Biochemist: The target is a TOG domain-containing protein from Mesangiospermae, possibly just one domain of it: MSCWQNMIRLDALLVIVPLLVTDDEKTLVMCINCLTKLVGRLSQEELVAQLPSFLPALFDAFSNQSPDIRKTVVFCLVDIYIMLGKAFVPYLEGLSSTQLRLVTIYANRISQARSGAPIDANQ

The starting binder is an antibody Fv, numbered sequentially along each chain: VH: EVQLVQSGAEVKKPGSSVKVSCKASGGDLLYYIISWVRQAPGQGLEWMGGIFSFLEEKNYAQKFQGRVTITADESTSTAYMELSSLRSEDTAVYYCARDSFGDDLRFDSWGQGTLVTVSS VL: NFMLTQPHSVSESPGKTVTISCTRSSGSIRGYYIYWYQQRPGSAPTTVIYRNKERSSGVPDRFSGSIDSSSNSASLTISGLKTEDEADYYCQSHEQFIIFLVFGGGTKLTVL

Computed backbone of the complex, before any changes:
Amino acid sequence: MSCWQNMIRLDALLVIVPLLVTDDEKTLVMCINCLTKLVGRLSQEELVAQLPSFLPALFDAFSNQSPDIRKTVVFCLVDIYIMLGKAFVPYLEGLSSTQLRLVTIYANRISQARSGAPIDANQ
Amino acid sequence: EVQLVQSGAEVKKPGSSVKVSCKASGGDLLYYIISWVRQAPGQGLEWMGGIFSFLEEKNYAQKFQGRVTITADESTSTAYMELSSLRSEDTAVYYCARDSFGDDLRFDSWGQGTLVTVSS
Amino acid sequence: NFMLTQPHSVSESPGKTVTISCTRSSGSIRGYYIYWYQQRPGSAPTTVIYRNKERSSGVPDRFSGSIDSSSNSASLTISGLKTEDEADYYCQSHEQFIIFLVFGGGTKLTVL
């Protein structure tokens, strides 16, 4: 984990993404938290390009038995949604309608708390 | 269509505890907030606390901090509210309600209520 | 920590219009949603208005909700009053992001 502090952000993705299928709860939470931080440092174009490499793993973890894992997945997806806005919605087709609603609601609430406006202001 | 079925009425002595259950049928609780709301005889509705099982997040009204514990069991789709150090003013009907999670933040289903009577 | 204040009771004749107020003690009412619940004797409450002004399914359009920022209050308006509207009405609001809800004290509506 300490090696993450010195890695180039794209090289760190290459290390983190394969670990997203681990069965170890503590490791998975740490990897998703690291992913969330790395995503926040990408440009929108870089982020969109990387989505196919890690979204399937996040969707698989969305229904994990561990509440801690579910929480870290939801807030990772929320941060991406806040960064990309409506452009992210097509990438969320892997989620059920209930799961999509959950992510959308938290994204709007957190966006409003941070900037005073929800993502879905035109809704 | 979800139905919330609560445990039966209870008579309790001051200083004891009560644990009320709230089971969902025809649906689940995982992606919803379950709130506990009480109503003393002739009084209004009072929010006690709530839980969002999916994220394991919960909160309590300040009045009940330290006396109330709200939990949920995902495997049985059942939420629980435990109130300790009971006193006569805790005599009330206790409702669980399933909050339609999201922007709506509305109760889409209410349990039938559980009367808890606290008397010496 | 805030309170929602409602009148204890209101009454009006059938066919008339009544308005029930709900005043928030602190924080701007515009920053939060207001919900209205109807409770008949012996029954659990039911939602009639959500998100300030939206009617729940099956609620007649003579029920309406509104917000007034200048008085920091919400209102439930019931026009064309019917005897079946006789009930207790509660407003409710929330805090952002955390699970925290507050009910108003409730208003008994009598239709005479």

Where do they meet?

Structural biologist: On a mostly helical target surface, where hydrophobic F62, V74, L102, I105 and Y106 lie alongside positively charged R70, K71 and R109. All structures and binding outcomes here are computed, and none has been tested experimentally.

Biochemist: The first variant swaps F to D at position 101 and L to E at position 105 in heavy-chain CDR3. Suppose I claim it binds better than the start. Do you agree?

Structural biologist: I disagree; it is predicted to bind far worse. Heavy-chain F101 rests against target L102, I105 and Y106, while heavy-chain L105 only grazes target R109. With both swaps, no reliable pose emerges. A charge probably suits that hydrophobic patch poorly, though the two effects cannot be separated.

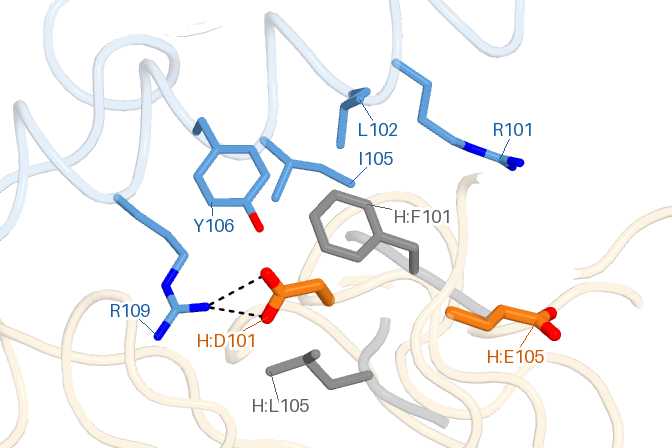
Heavy-chain F to D at position 101 and L to E at position 105 are shown with target R101, L102, I105, Y106 and R109, with old side chains gray, new ones orange and target residues blue. Throughout, dashed lines are the polar contacts of just the one model drawn; a bond that most other predictions lack is treated as absent in the text.

Biochemist: Do heavy-chain F to Y at position 54 and G to V at position 102 weaken or strengthen the grip?

Structural biologist: They greatly weaken the predicted grip, leaving the binder's placement uncertain. Heavy-chain F54, in CDR2, nestles against target F62, R70 and L102, and its backbone hydrogen-bonds to that arginine. Heavy-chain G102 just brushes target I105. The added hydroxyl may be hard to bury, or valine may strain a loop that needs glycine's flexibility.

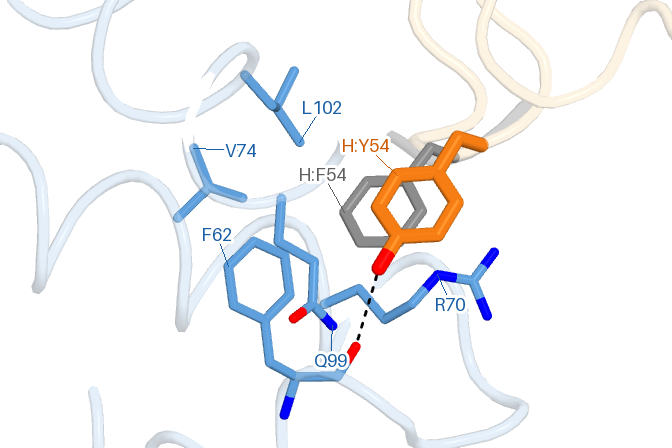
Heavy-chain F to Y at position 54 is shown among target F62, R70, V74, Q99 and L102.

Biochemist: Is the variant with heavy-chain L to V at position 55 a poorer binder?

Structural biologist: No, it is a better predicted binder and becomes the working design. Leucine in this CDR2 position touches target K71, V74, F75 and Y106. Valine keeps only target K71 in this model, but light-chain F97 gains contacts with target R109 and Q112. The shorter side chain may let the antibody settle so that its light chain engages.

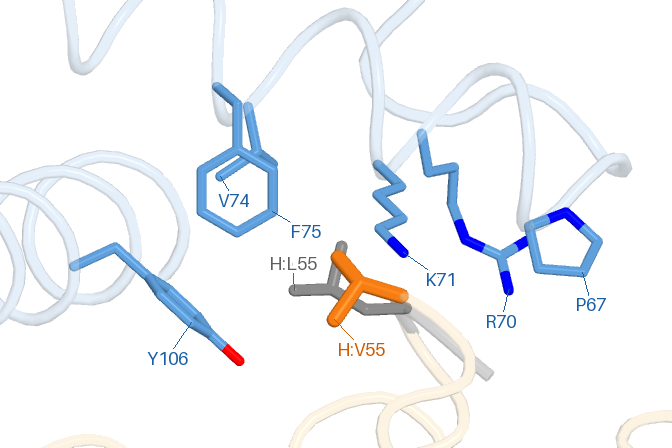
Heavy-chain L to V at position 55 is shown near target K71, V74, F75 and Y106.

Biochemist: Up, down or flat: how does binding move with heavy-chain Y to K at position 31 plus light-chain F to I at position 97?

Structural biologist: Sharply down, in the prediction. In the working design, heavy-chain Y31 in CDR1 lies against target T98, Q99 and L102, and light-chain F97 in CDR3 meets target R109 and Q112. The variant has no dependable pose. It loses two rings at once, and flexible, charged lysine seems a poor substitute for tyrosine's flat face.

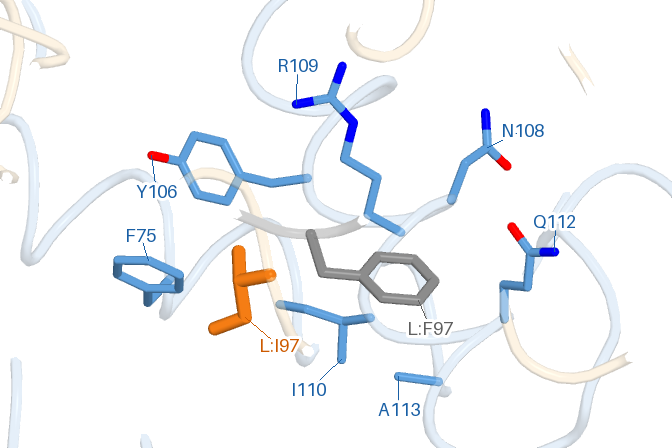
Light-chain F to I at position 97 is shown with target residues including R109, I110 and Q112.

Biochemist: Say I claim that heavy-chain F to A at position 54, with light-chain F to V at position 97, beats the working design. Agree or disagree?

Structural biologist: Disagree; modelled binding is far worse. Heavy-chain F54 now touches target V74 as well as F62, R70 and L102, a space alanine could hardly fill. Valine also shrinks the side chain facing target R109 and Q112. No convincing complex results, and this pair alone cannot apportion the loss.

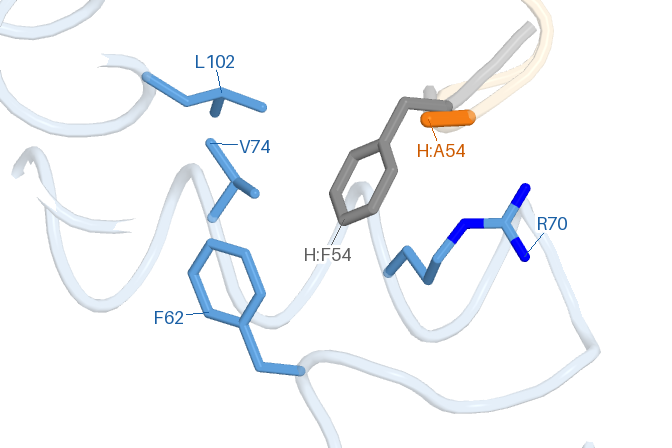
Heavy-chain F to A at position 54 is overlaid on the earlier design's pose, beside target F62, R70, V74 and L102.

Biochemist: Is the grip stronger or weaker with heavy-chain F to W at position 52 and V to W at position 55?

Structural biologist: Much weaker, as computed. Heavy-chain F52 leans on target L102 and Y106, and heavy-chain V55 on target K71. Two tryptophans may overcrowd CDR2 against the helices, although there is no trustworthy pose to confirm a clash.

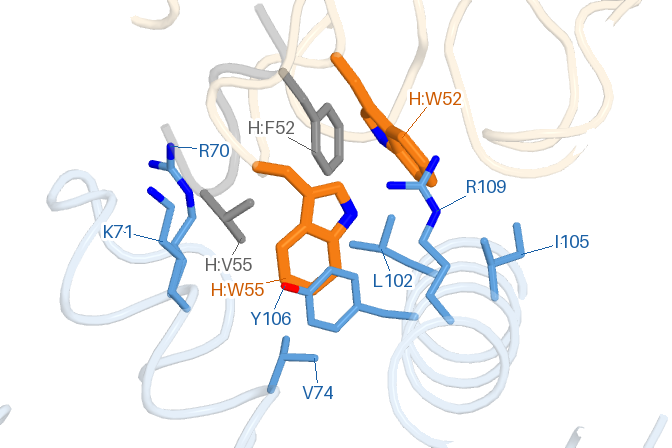
Heavy-chain F to W at position 52 and V to W at position 55 are shown with target K71, V74, L102 and Y106.

Biochemist: Does heavy-chain F to A at position 54, by itself, make a poorer binder than the working design?

Structural biologist: Yes, a far poorer one in the prediction, with no well-defined pose. Removing the ring that meets target F62, R70, V74 and L102 is enough, even with light-chain F97 intact. Alanine could still offer a backbone hydrogen bond, so the lost side-chain packing is the likely cause.

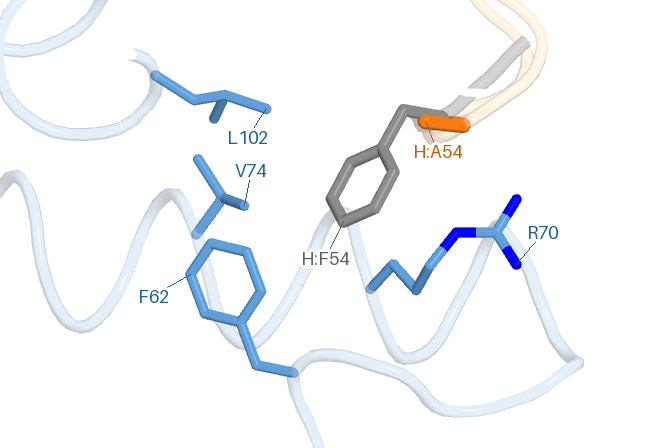
The lone heavy-chain F to A swap at position 54 is placed on the earlier design's pose, with target F62, R70, V74 and L102.

Biochemist: Take heavy-chain L to H at position 30 with F to W at position 52. Up, down or flat?

Structural biologist: Predicted binding goes far down. Heavy-chain L30 in CDR1 only skims target R70, whereas heavy-chain F52 sits against target L102 and Y106. Neither variant carrying this tryptophan can be placed reliably, which suggests it is too bulky, but each includes another swap.

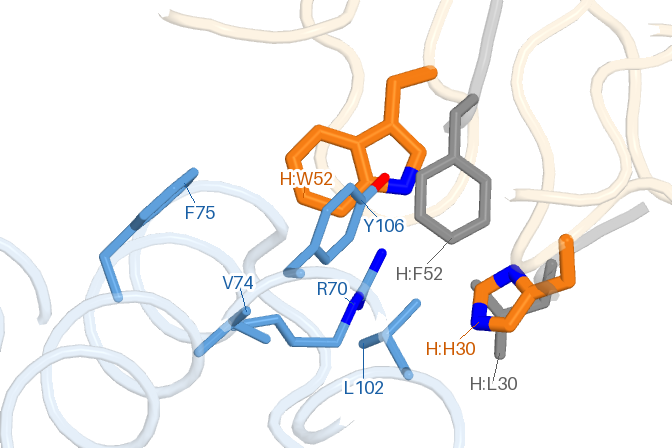
Heavy-chain L to H at position 30 and F to W at position 52 are shown with target R70, V74, F75, L102 and Y106.

Biochemist: My next claim is that light-chain K to S at position 53 and F to I at position 97 improve binding. Do you agree?

Structural biologist: No; predicted binding is about equal, so the working design stays. At light-chain position 53, in CDR2, neither residue touches the target consistently. Light-chain I97 keeps the contact with target R109 and trades target Q112 for I110. Isoleucine thus seems tolerable, which points toward heavy-chain K31 as the trouble in the earlier pairing.

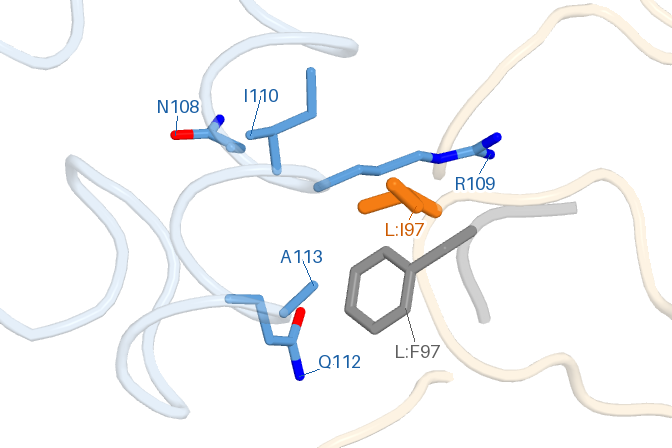
Light-chain F to I at position 97 is shown beside target N108, R109, I110, Q112 and A113.

Biochemist: Does heavy-chain Y to Q at position 31 tighten or loosen the hold?

Structural biologist: It loosens the modelled hold greatly. Tyrosine covers target T98, Q99 and L102, and with glutamine no credible pose appears. Glutamine can still form hydrogen bonds, so the ring's broad surface is probably what matters.

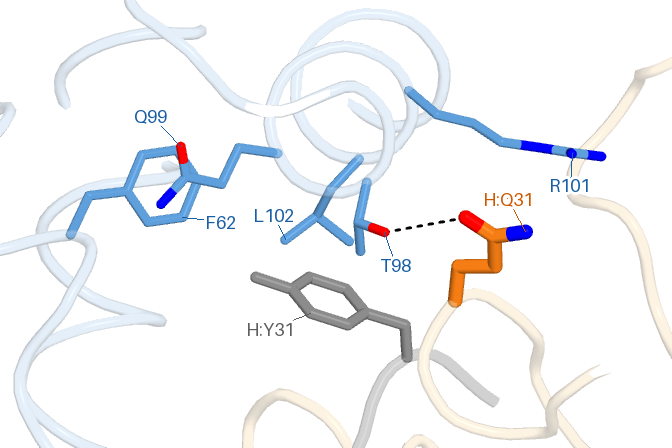
Heavy-chain Y to Q at position 31 is shown near target T98, Q99, R101 and L102.

Biochemist: Is the variant with light-chain E to N at position 54 and I to N at position 98 a poorer binder?

Structural biologist: No, it is predicted to be far better, and both swaps join heavy-chain V55 in the working design. Neither position, in CDR2 and CDR3 respectively, makes lasting target contact before or after. Neighbouring light-chain I99, however, now reaches target R109. The loop may have shifted, but the contacts do not fully explain so large a gain or show which swap is responsible.

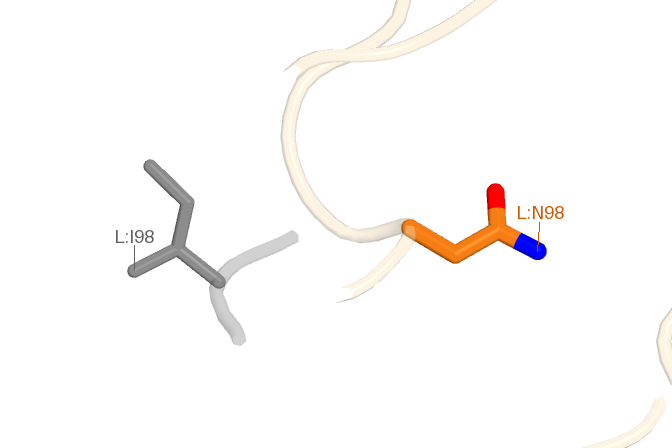
Light-chain I to N at position 98 is shown with the old binder overlaid on the new pose and no target residue near enough to draw.

Biochemist: Up, down or flat for light-chain Q to I at position 96?

Structural biologist: Down, as modelled. Neither residue at this CDR3 position engages the target steadily. Elsewhere, light-chain F97 gains target A113, while heavy-chain V55 loses target V74 and Y106, which it reaches in the current working design. The swap may tilt the antibody at the expense of heavy-chain packing.

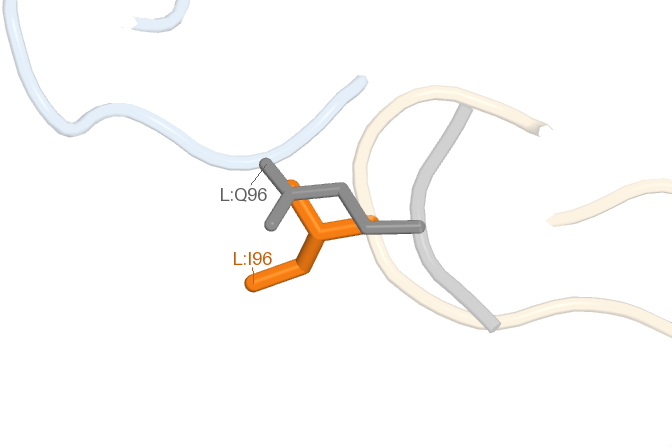
Light-chain Q to I at position 96 is shown with no target residue close enough to draw.

Biochemist: Suppose I say heavy-chain E to D at position 57 binds better than the working design. Agree or disagree?

Structural biologist: Disagree; it is expected to bind worse. Heavy-chain E57 in CDR2, initially paired with target K71, now forms a salt bridge with target R109 and both touches and hydrogen-bonds to target Y106. Aspartate keeps these interactions. However, heavy-chain S53 loses its backbone hydrogen bond to target R70, and light-chain I99 leaves target R109, although light-chain F97 gains target N108 and P118. Holding the same partners with a shorter side chain may pull the interface out of alignment.

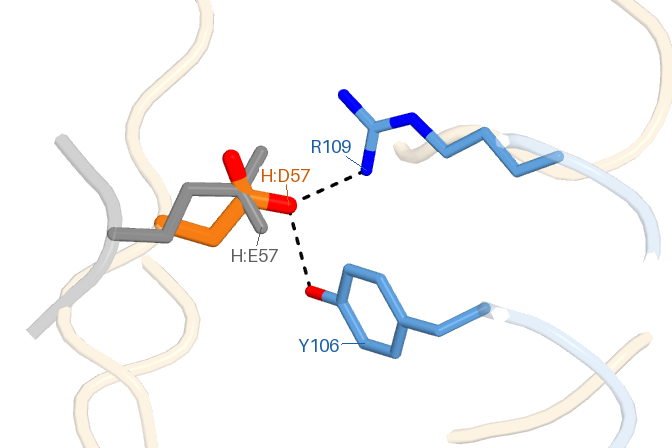
Heavy-chain E to D at position 57 is shown with target Y106 and R109.

Biochemist: In this working design, does heavy-chain F to A at position 54 weaken or strengthen the grip?

Structural biologist: It weakens the predicted grip severely. Without the ring against target F62, R70, V74 and L102, the pose is again unresolved. The light-chain swaps apparently cannot compensate.

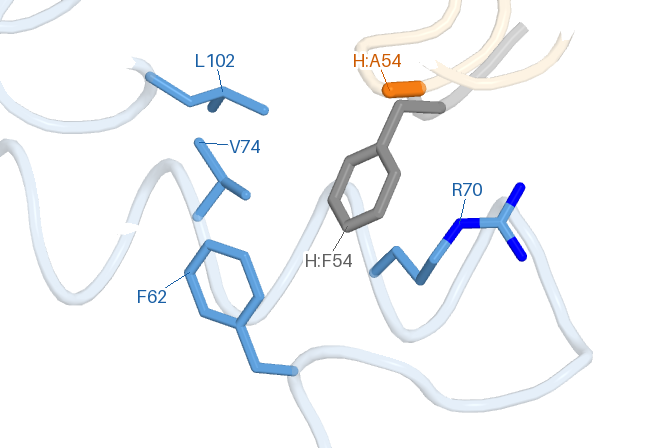
Heavy-chain F to A at position 54 is superimposed on the working design's pose, among target F62, R70, V74 and L102.

Biochemist: Which design comes out best overall?

Structural biologist: The one with heavy-chain L to V at position 55, plus light-chain E to N at position 54 and I to N at position 98. It has a confidently modelled interface and is predicted to bind far better than the start: VH: EVQLVQSGAEVKKPGSSVKVSCKASGGDLLYYIISWVRQAPGQGLEWMGGIFSFVEEKNYAQKFQGRVTITADESTSTAYMELSSLRSEDTAVYYCARDSFGDDLRFDSWGQGTLVTVSS VL: NFMLTQPHSVSESPGKTVTISCTRSSGSIRGYYIYWYQQRPGSAPTTVIYRNKNRSSGVPDRFSGSIDSSSNSASLTISGLKTEDEADYYCQSHEQFNIFLVFGGGTKLTVL

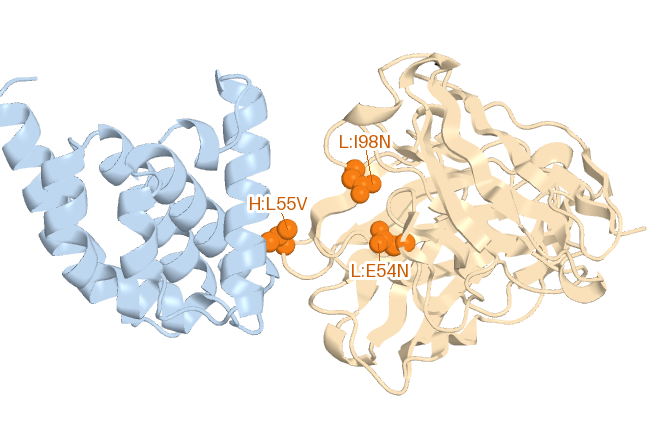
The whole final complex is shown with the target pale blue, the binder pale orange and the changed side chains as orange spheres.

Biochemist: So what does this target want from a binder?

Structural biologist: The predictions favor aromatic rings around target L102: heavy-chain Y31, F52, F54 and F101. Single swaps support Y31 and F54, while the evidence for the other two comes from pairs. They also favor compact valine at heavy-chain position 55 and glutamate's reach at heavy-chain position 57. Heavy-chain framework E74, never varied, adds a salt bridge to target R70.

On the light chain, they favor N54 and N98 together, with hydrophobic residues at positions 97 and 99 against target R109. They argue against trading the heavy-chain rings for small, polar or charged residues, crowding heavy-chain CDR2 with tryptophan, or putting isoleucine at light-chain position 96.